Target, an exonuclease (possibly one domain of it) from an unclassified Caudoviricetes virus: MTLVGIDFEMANAIPGSICAYGLAYEDGTVHRAVTHLHPERGGKQERKRFHGITAEQTLAGRGPHSLYSRLQALPEDTILVAHDAKIDRAQLYGWYEMWELEPIHFLWLDTLSIARQRYGKQGRVGVAAMAAYLDMEVKPHDPADDARVALRIAQTYDWGNVQLFHPLTGTQKPGTLAS

Starting design, a 63-residue minibinder: MRSNRSLAIAAKSLIKEFGPKMPDENFESLKEQAMSFVPKGSKEYKELEKEFKEIYEEYKKKR

The predicted pose of the binder on its target:
């Protein structure tokens, strides 16, 4: 199997309003990109205060084909790894719908579930806390660093009994968009 | 190019890696998830069902 860490930064509350993403590979390489919003369906950049990505940077971001082609090129045995993976999965399916792209389906591994199983209620299990447990230096709200943390969690802790997320075709709640 | 079999390929790799520690209900759930986009009653569905059965039986022998 092939594990790929993934994280999205969102521009606003619209499902699929991805303005940046990070991919972390098992060989230690990472990919980071800013991606622009859909001109009619994507809304505006409203979350600079959290991730530091400006409206100008978002407008100048890569087109949807850049991320889509990267996902298509992943090995067929790829499992996407994310911290609170239901959120990132919902954003990706909202993004497919927003751009009218045929969904590329993956199995997902939720590292928040792994972290809760390992640390339970005794400790914090957010990305920053997990990075500290793993002795990782990370920039807050950096999608490549957050993807690296998710991948490292999956590489460090036993998760064979953790249930993977369902792949879904085409839509997500509440992310169904009129086309 | 990814195919309708990508989920099944990923699921089999997972079972091969973690099968000794995987409860039977997790195996069944993973199989169901991996086959969720394959039309029930199709030739491909029957082939995948057989493939998962073979992996499970081979795996069970290693427990």
């Amino acid at each position: 199997m092939t594990l790929v860490g993934i994280d999205f930064e969102m521009a606003n509350a619209i499902p699929g309003s991805i303005c940046a993403y990070g991919l972390a590979y098992e060989d230690g390489t990472v990919h980071r990109a800013v991606t622009h919003l859909h001109p009619e369906r994507g809304g505006k950049q409203e979350r600079k205060r959290f991730h530091g990505i400006t409206a100008e940077q978002t407008l100048a971001g890569r087109g949807p084909h850049s991320l889509y082609s990267r996902l298509q090129a992943l090995p067929e045995d790829t499992i996407l790894v994310a911290h609170d993976a239901k959120i990132d999965r919902a954003q990706l399916y909202g993004w497919y719908e927003m751009w009218e792209l045929e969904p590329i389906h993956f199995l997902w591994l939720d590292t928040l579930s792994i972290a809760r199983q390992r640390y339970g209620k005794q400790g914090r299990v957010g990305v920053a806390a997990m990075a500290a447990y793993l002795d990782m230096e990370v920039k807050p709200h950096d999608p490549a660093d957050d993807a690296r943390v998710a991948l490292r969690i999956a590489q460090t802790y036993d998760w064979g009994n953790v249930q993977l997320f369902h792949p879904l075709t085409g839509t997500q709640k509440p992310g169904t968009l009129a086309s | 190019m990814r195919s309708n079999r990508s989920l099944a390929i990923a699921a089999k790799s997972l079972i091969k890696e973690f099968g000794p520690k995987m409860p039977d209900e997790n195996f069944e759930s993973l199989k169901e998830q991996a086959m969720s986009f394959v039309p029930k009653g199709s030739k491909e569905y029957k082939e995948l069902e057989k493939e998962f059965k073979e992996i499970y039986e081979e795996y069970k022998k290693k427990r």

The binder's first helix lies against the target's Met1, Glu76, Asp77, Ile79, Trp159 and the stretch from His105 to Leu107. Its second helix reaches toward the target loop around Phe165 and Leu168. All structures and outcomes here are computed, not measured.

Each trial edits binder residues and is compared with the reference, the best design so far.

## Trial 1: Asn4 and Gln33

Assume arginine in place of Asn4 and methionine in place of Gln33. Is binding predicted to drop?

Prediction: Yes, sharply. In the binder's first helix, Asn4 has no lasting target contact; in its second, Gln33 only grazes the target's Phe165, His166 and Pro167. The variant cannot be placed reliably, and these slight contacts do not explain why.

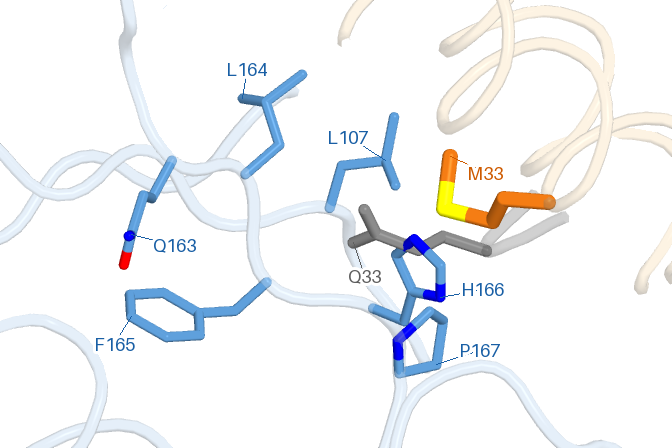
Methionine (orange) in place of Gln33 (gray), with target residues in blue, including Phe165, His166 and Pro167. Here and below, any dashes link polar atoms that lie close in one sampled model; only those that persist from model to model count as bonds in the text.

## Trial 2: Arg2, Ile9 and Ser29

Does methionine in place of Arg2, with leucine in place of Ile9 and asparagine in place of Ser29, hurt or help?

Prediction: It hurts, and the binding mode becomes uncertain. Arg2, in the binder's opening loop, hydrogen-bonds to the target backbone at Leu74 and Pro75, which a methionine side chain cannot do. That is a plausible cause, though Ile9 also meets the target's Glu76 and Asp77. Ser29 has no stable contact to lose.

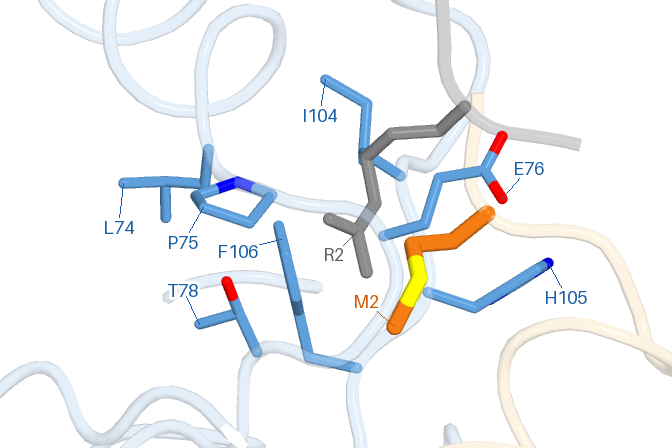
Methionine in place of Arg2, near the target's Leu74, Pro75 and Glu76.

## Trial 3: Gln33 and Phe37

Does methionine in place of Gln33, with leucine in place of Phe37, raise binding?

Prediction: It doesn't; binding is about flat, so the reference stands. The binder shifts, and Met33 brushes the target's Leu107 and Leu177. Leu37, in the second helix, keeps the ring's contact with the target's His105 but not Leu168. Both side chains are hydrophobic, which may soften the exchange.

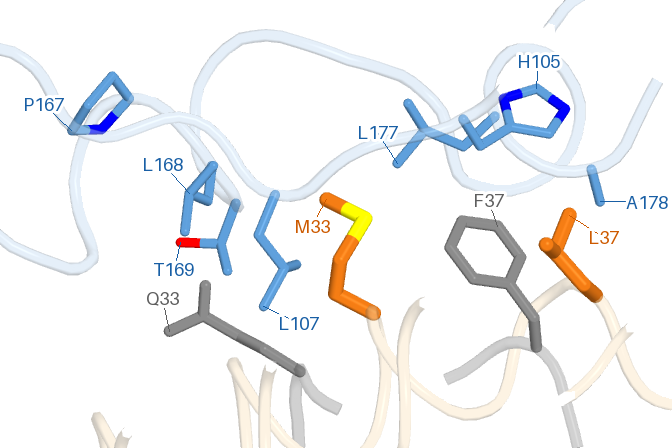
Methionine in place of Gln33 and leucine in place of Phe37, with the target's His105, Leu107 and Leu168.

## Trial 4: Ser13, Glu17 and Leu30

Suppose we put glycine in place of Ser13, valine in place of Glu17 and tyrosine in place of Leu30. Should binding fall?

Prediction: Yes, steeply, and no dependable complex emerges. Ser13 and Glu17 rest against the target's Met1, and Leu30 lies near its Leu107. Glycine and valine may weaken the first helix, or tyrosine may crowd the second.

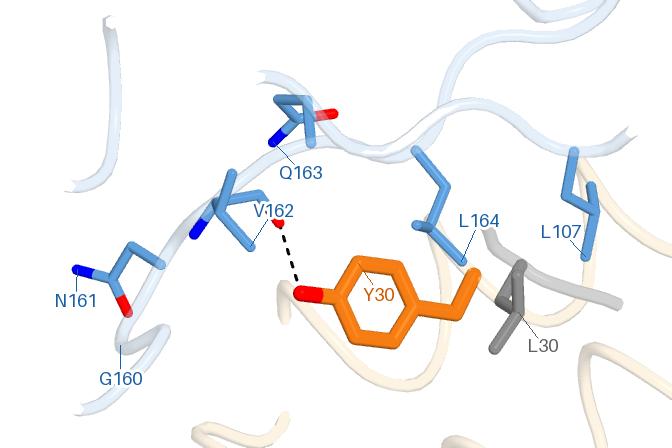
Tyrosine in place of Leu30, near the target's Leu107 and Val162.

## Trial 5: Asn4, Asn26 and Lys31

Take arginine in place of Asn4, alanine in place of Asn26 and glutamate in place of Lys31. Do they hurt or help?

Prediction: They help greatly, and all three enter the reference. Positions 4 and 31 make no lasting target contact before or after. Asn26 skims the target's Gly160 to Val162, whereas Ala26 skims Val162 and Phe165.

The new contacts lie elsewhere on the second helix: Gln33 gains the target's Trp108 and Phe165, and Ser36 its Pro167. Small, helix-favoring alanine may let this helix settle closer, but no edit is isolated. Arg4, also present in trial 1, is evidently not harmful in every setting.

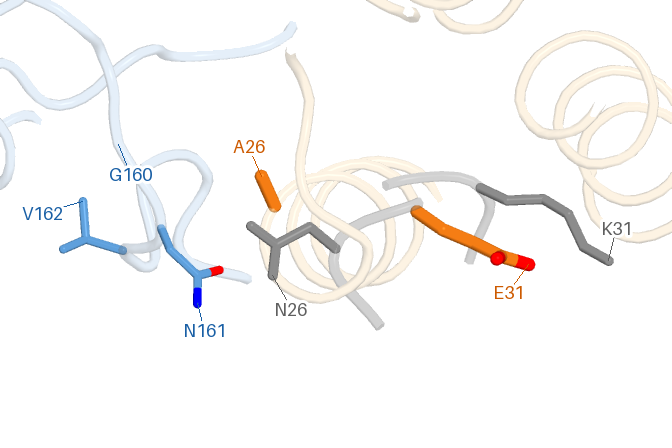
Alanine in place of Asn26 and glutamate in place of Lys31, with the target's Gly160, Asn161 and Val162.

## Trial 6: Phe18 and Pro23

Does methionine in place of Phe18, with serine in place of Pro23, raise binding?

Prediction: It does, and both edits are carried forward. Met18, in the first helix, keeps contact with the target's Met1 and Trp159, and Ser23, in the following loop, with Asn161. The binder's Glu17 gains a hydrogen bond to the target's Met1 backbone. Either more flexible residue might allow that adjustment.

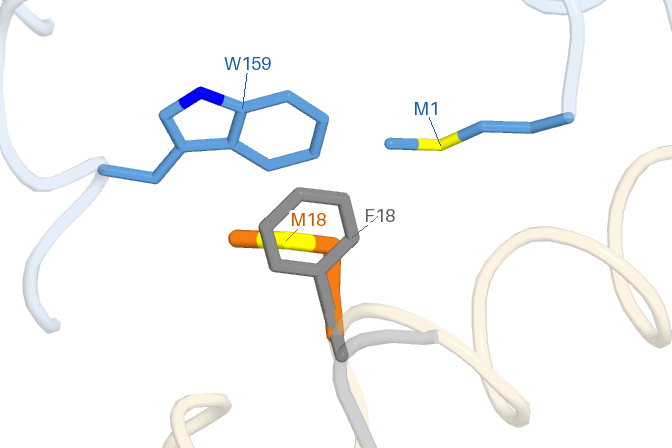
Methionine in place of Phe18, beside the target's Met1 and Trp159.

## Trial 7: Arg2 and Ser36

Assume glutamate in place of Arg2 and threonine in place of Ser36. Is binding expected to drop?

Prediction: Yes, heavily. Arg2 hydrogen-bonds to the target backbone from Leu74 to Glu76, and Ser36 to that of Leu168. Neither replacement holds any contact. Glutamate cannot donate those bonds and may be repelled by the target's Glu76, while threonine's extra methyl may fit poorly.

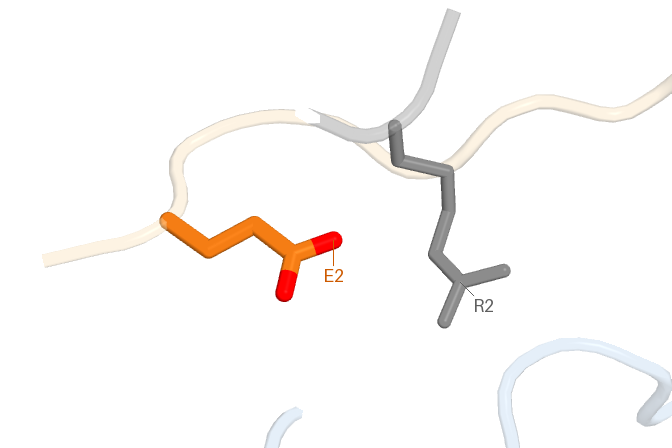
Glutamate in place of Arg2, with the old binder laid onto the new pose and no target residue close enough to draw.

## Trial 8: Met1, Ala11 and Phe37

Does aspartate in place of the binder's Met1, with glutamine in place of both Ala11 and Phe37, hurt or help?

Prediction: It hurts badly, leaving no trustworthy placement. The first two residues have only marginal contacts, but Phe37 now nestles among the target's Arg89, Tyr93, His105, Phe106 and Leu168. Polar glutamine probably suits this largely aromatic patch poorly, though the other edits may contribute.

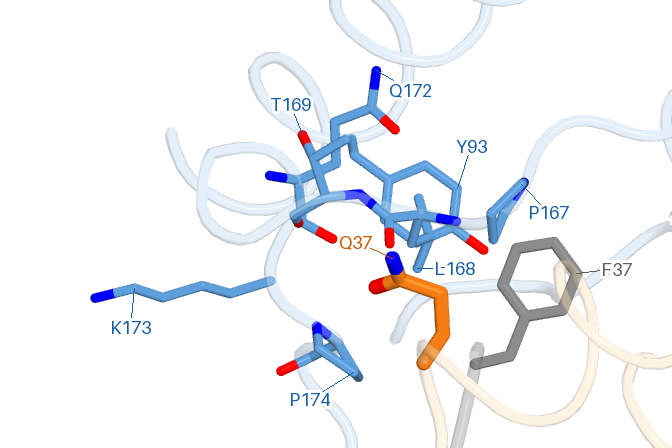
Glutamine in place of Phe37, laid onto the earlier design's pose, near the target's Tyr93 and Leu168.

## Trial 9: Ser29 and Gln33

Does lysine in place of Ser29, with leucine in place of Gln33, raise binding?

Prediction: It doesn't; it lowers it greatly. Gln33 now hydrogen-bonds to the target backbone at Trp108 and His166, while Ser29 fits against Gln163 and Phe165. The binder shifts, Leu33 keeps only His166, and Lys29 grazes Thr176 and Leu177. Leucine has no amide to make those bonds, and lysine may be too long.

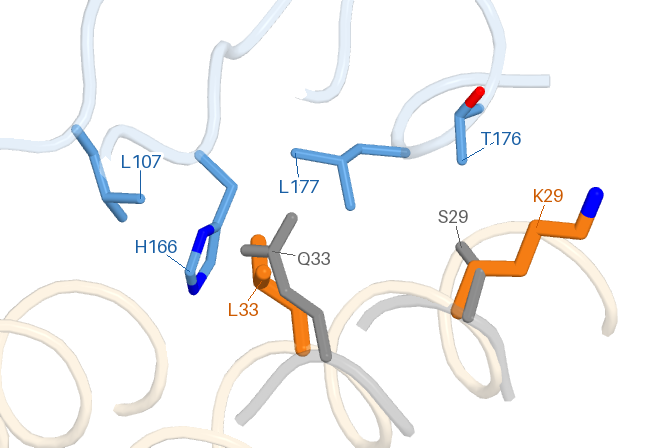
Leucine in place of Gln33 and lysine in place of Ser29, with the old binder laid onto the new pose, near the target's His166 and Leu177.

## Trial 10: Ser6 and Ser29

Imagine alanine in place of Ser6 and tyrosine in place of Ser29. Does modelled binding fall?

Prediction: Yes, a long way. Ala6 touches the target's Glu76 but lacks serine's hydrogen bond to it. Tyr29 gains backbone bonds to the target's Phe165, Leu168 and Thr169, yet the binder's Glu17 loses its bond, Met18 leaves the target's Met1, and Ser23 leaves Asn161. A local gain seems to come at a wider cost.

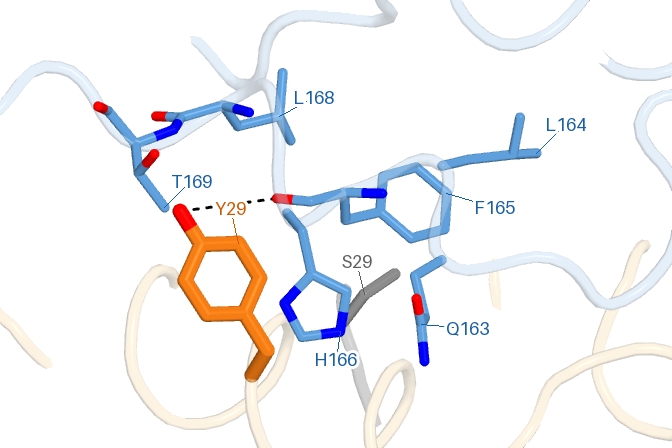
Tyrosine in place of Ser29, near the target's Phe165, Leu168 and Thr169.

## Trial 11: Glu25, Ala26 and Gln33

Consider aspartate in place of Glu25, serine in place of Ala26 and arginine in place of Gln33. Do they hurt or help?

Prediction: They hurt severely, and the complex is uncertain. Glu25 and Ala26 only skirt the target loop around Asn161, but both replacements favor helices less. Arginine can hydrogen-bond, yet may be too long for Gln33's niche between the target's Trp108 and His166.

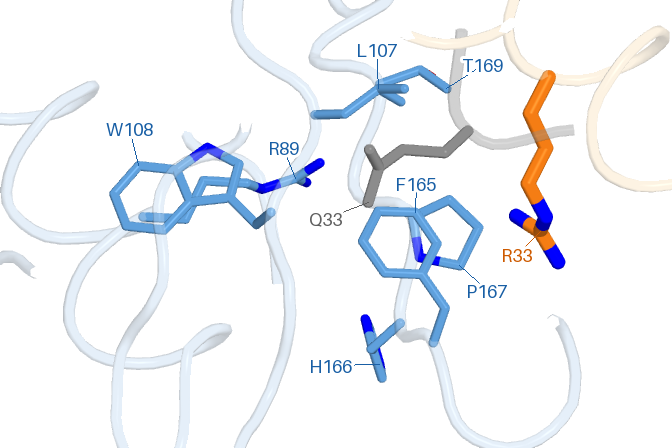
Arginine in place of Gln33, near the target's Trp108, Phe165 and His166.

## Trial 12: Ile9 and Glu17

Does valine in place of Ile9, with proline in place of Glu17, raise binding?

Prediction: No, it falls sharply. Val9 still meets the target's Glu76 and Asp77. Pro17 touches the target's Met1 without the hydrogen bond, and the binder's Ala10 loses Leu107. Proline may also distort the first helix.

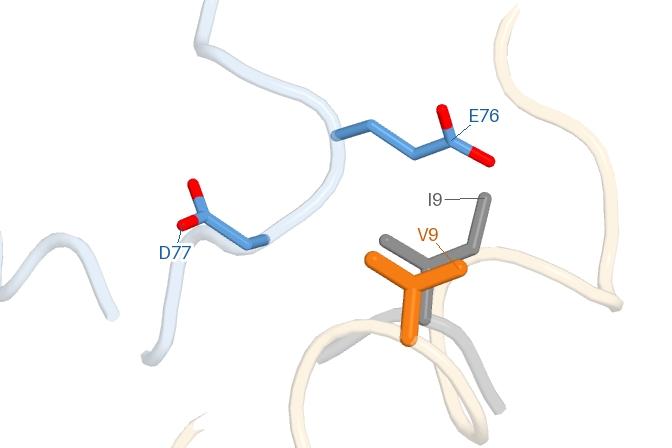
Valine in place of Ile9, beside the target's Glu76 and Asp77.

## Trial 13: Arg2 and Leu7

Assume alanine in place of Arg2 and proline in place of Leu7. Is binding predicted to drop?

Prediction: Yes. Ala2 loses all of arginine's contacts, presumably lacking both reach and hydrogen-bond donors. Pro7 retains the target's His105 and Phe106 but not Leu107, and may strain the first helix.

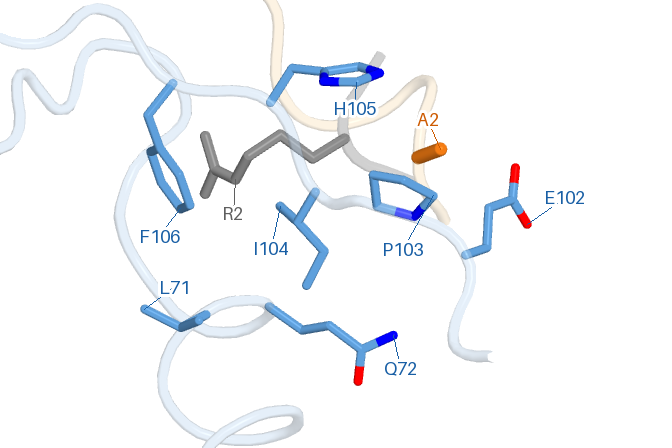
Alanine in place of Arg2, near the target's Gln72, Ile104 and Phe106.

## Trial 14: Ser29 and Ala34

Does leucine in place of Ser29, with methionine in place of Ala34, hurt or help?

Prediction: It hurts greatly. Leu29 loses the target's Gln163 and Phe165, while Met34, like alanine, merely brushes Leu107. The binder's Gln33 loses contact with Trp108 and Phe165, suggesting that added bulk unseats the second helix.

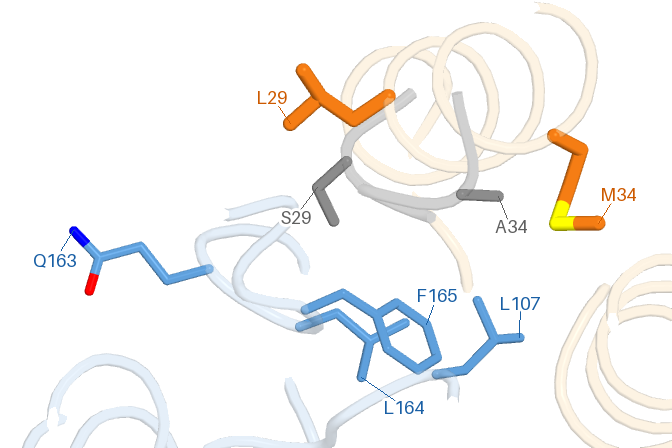
Leucine in place of Ser29 and methionine in place of Ala34, with the target's Leu107, Gln163 and Phe165.

## Trial 15: Ser6 and Leu14

Does glycine in place of Ser6, with phenylalanine in place of Leu14, raise binding?

Prediction: It doesn't; binding drops steeply. Gly6 forfeits the hydrogen bond to the target's Glu76. Phe14 keeps leucine's hydrophobic partners, the target's Met1, Ile79, Trp159 and Phe165, and adds Leu109. But the binder's Ala10, Glu17 and Gln33 each lose an interaction, so the ring may overfill this pocket.

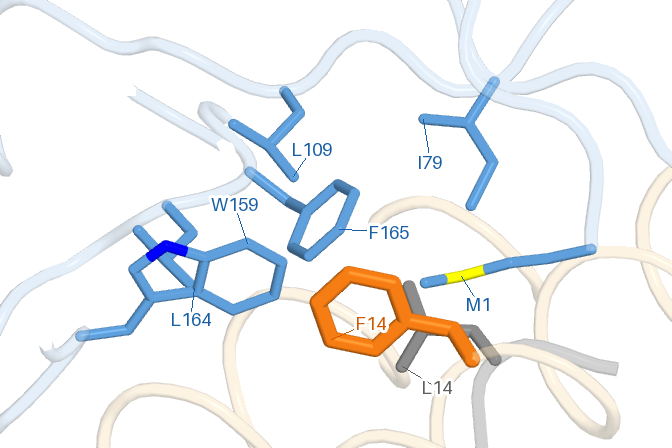
Phenylalanine in place of Leu14, among the target's Ile79, Leu109, Trp159 and Phe165.

## Trial 16: Glu17, Ala34 and Glu44

Suppose we put isoleucine in place of Glu17, phenylalanine in place of Ala34 and threonine in place of Glu44. Should binding fall?

Prediction: Yes, markedly. Ile17 cannot keep the hydrogen bond to the target's Met1, and Thr44, in the third helix, loses glutamate's bond to Ser179. Phe34 still only grazes the target's Leu107. The lost bonds may outweigh a new one from the binder's Ser23 to the target's Gly160.

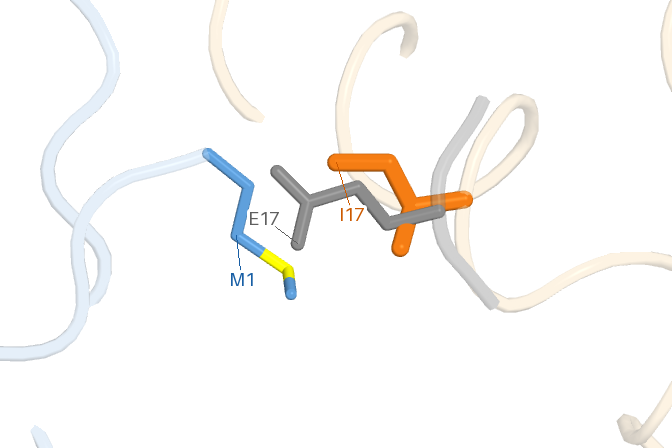
Isoleucine in place of Glu17, beside the target's Met1.

## The design and its target

The best design comes from trial 6 and carries Arg4, Met18, Ser23, Ala26 and Glu31. Its interface is modelled confidently, and its predicted binding is far better than the starting design's.

Final sequence: MRSRRSLAIAAKSLIKEMGPKMSDEAFESLEEQAMSFVPKGSKEYKELEKEFKEIYEEYKKKR

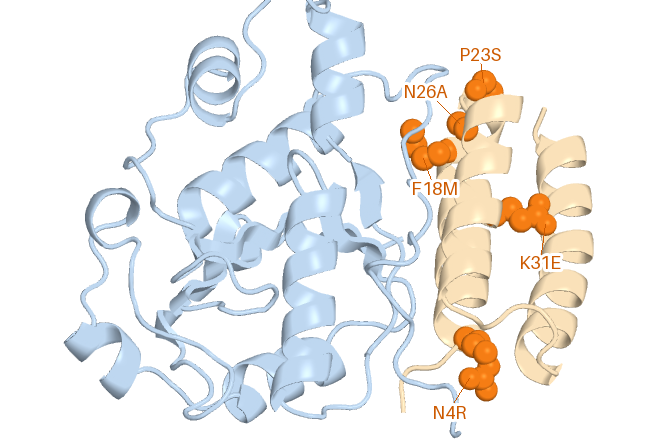
The whole final complex, target pale blue and binder pale orange, with side chains that differ from the start as orange spheres.

What does this target want? Every trial combines edits, so each position's role is an inference. The predictions favor hydrophobic binder residues at Leu7, Leu14, Met18 and Leu30, covering the target's Leu107, Ile79, Trp159 and Phe165, with Phe37 in the patch around His105.

They also favor polar side chains that reach the target's backbone: Arg2 at Leu74 to Glu76, Glu17 at Met1, Gln33 at Trp108 and His166, and Ser36 at Leu168. The binder's Ser6 and Glu44 add hydrogen bonds to Glu76 and Ser179.

Along the binder's second helix, the predictions favor small residues at 26, 29 and 34. They weigh against removing established hydrogen bonds, putting glycine or proline in the first helix, and adding bulk that gains a local contact while loosening the rest of the interface.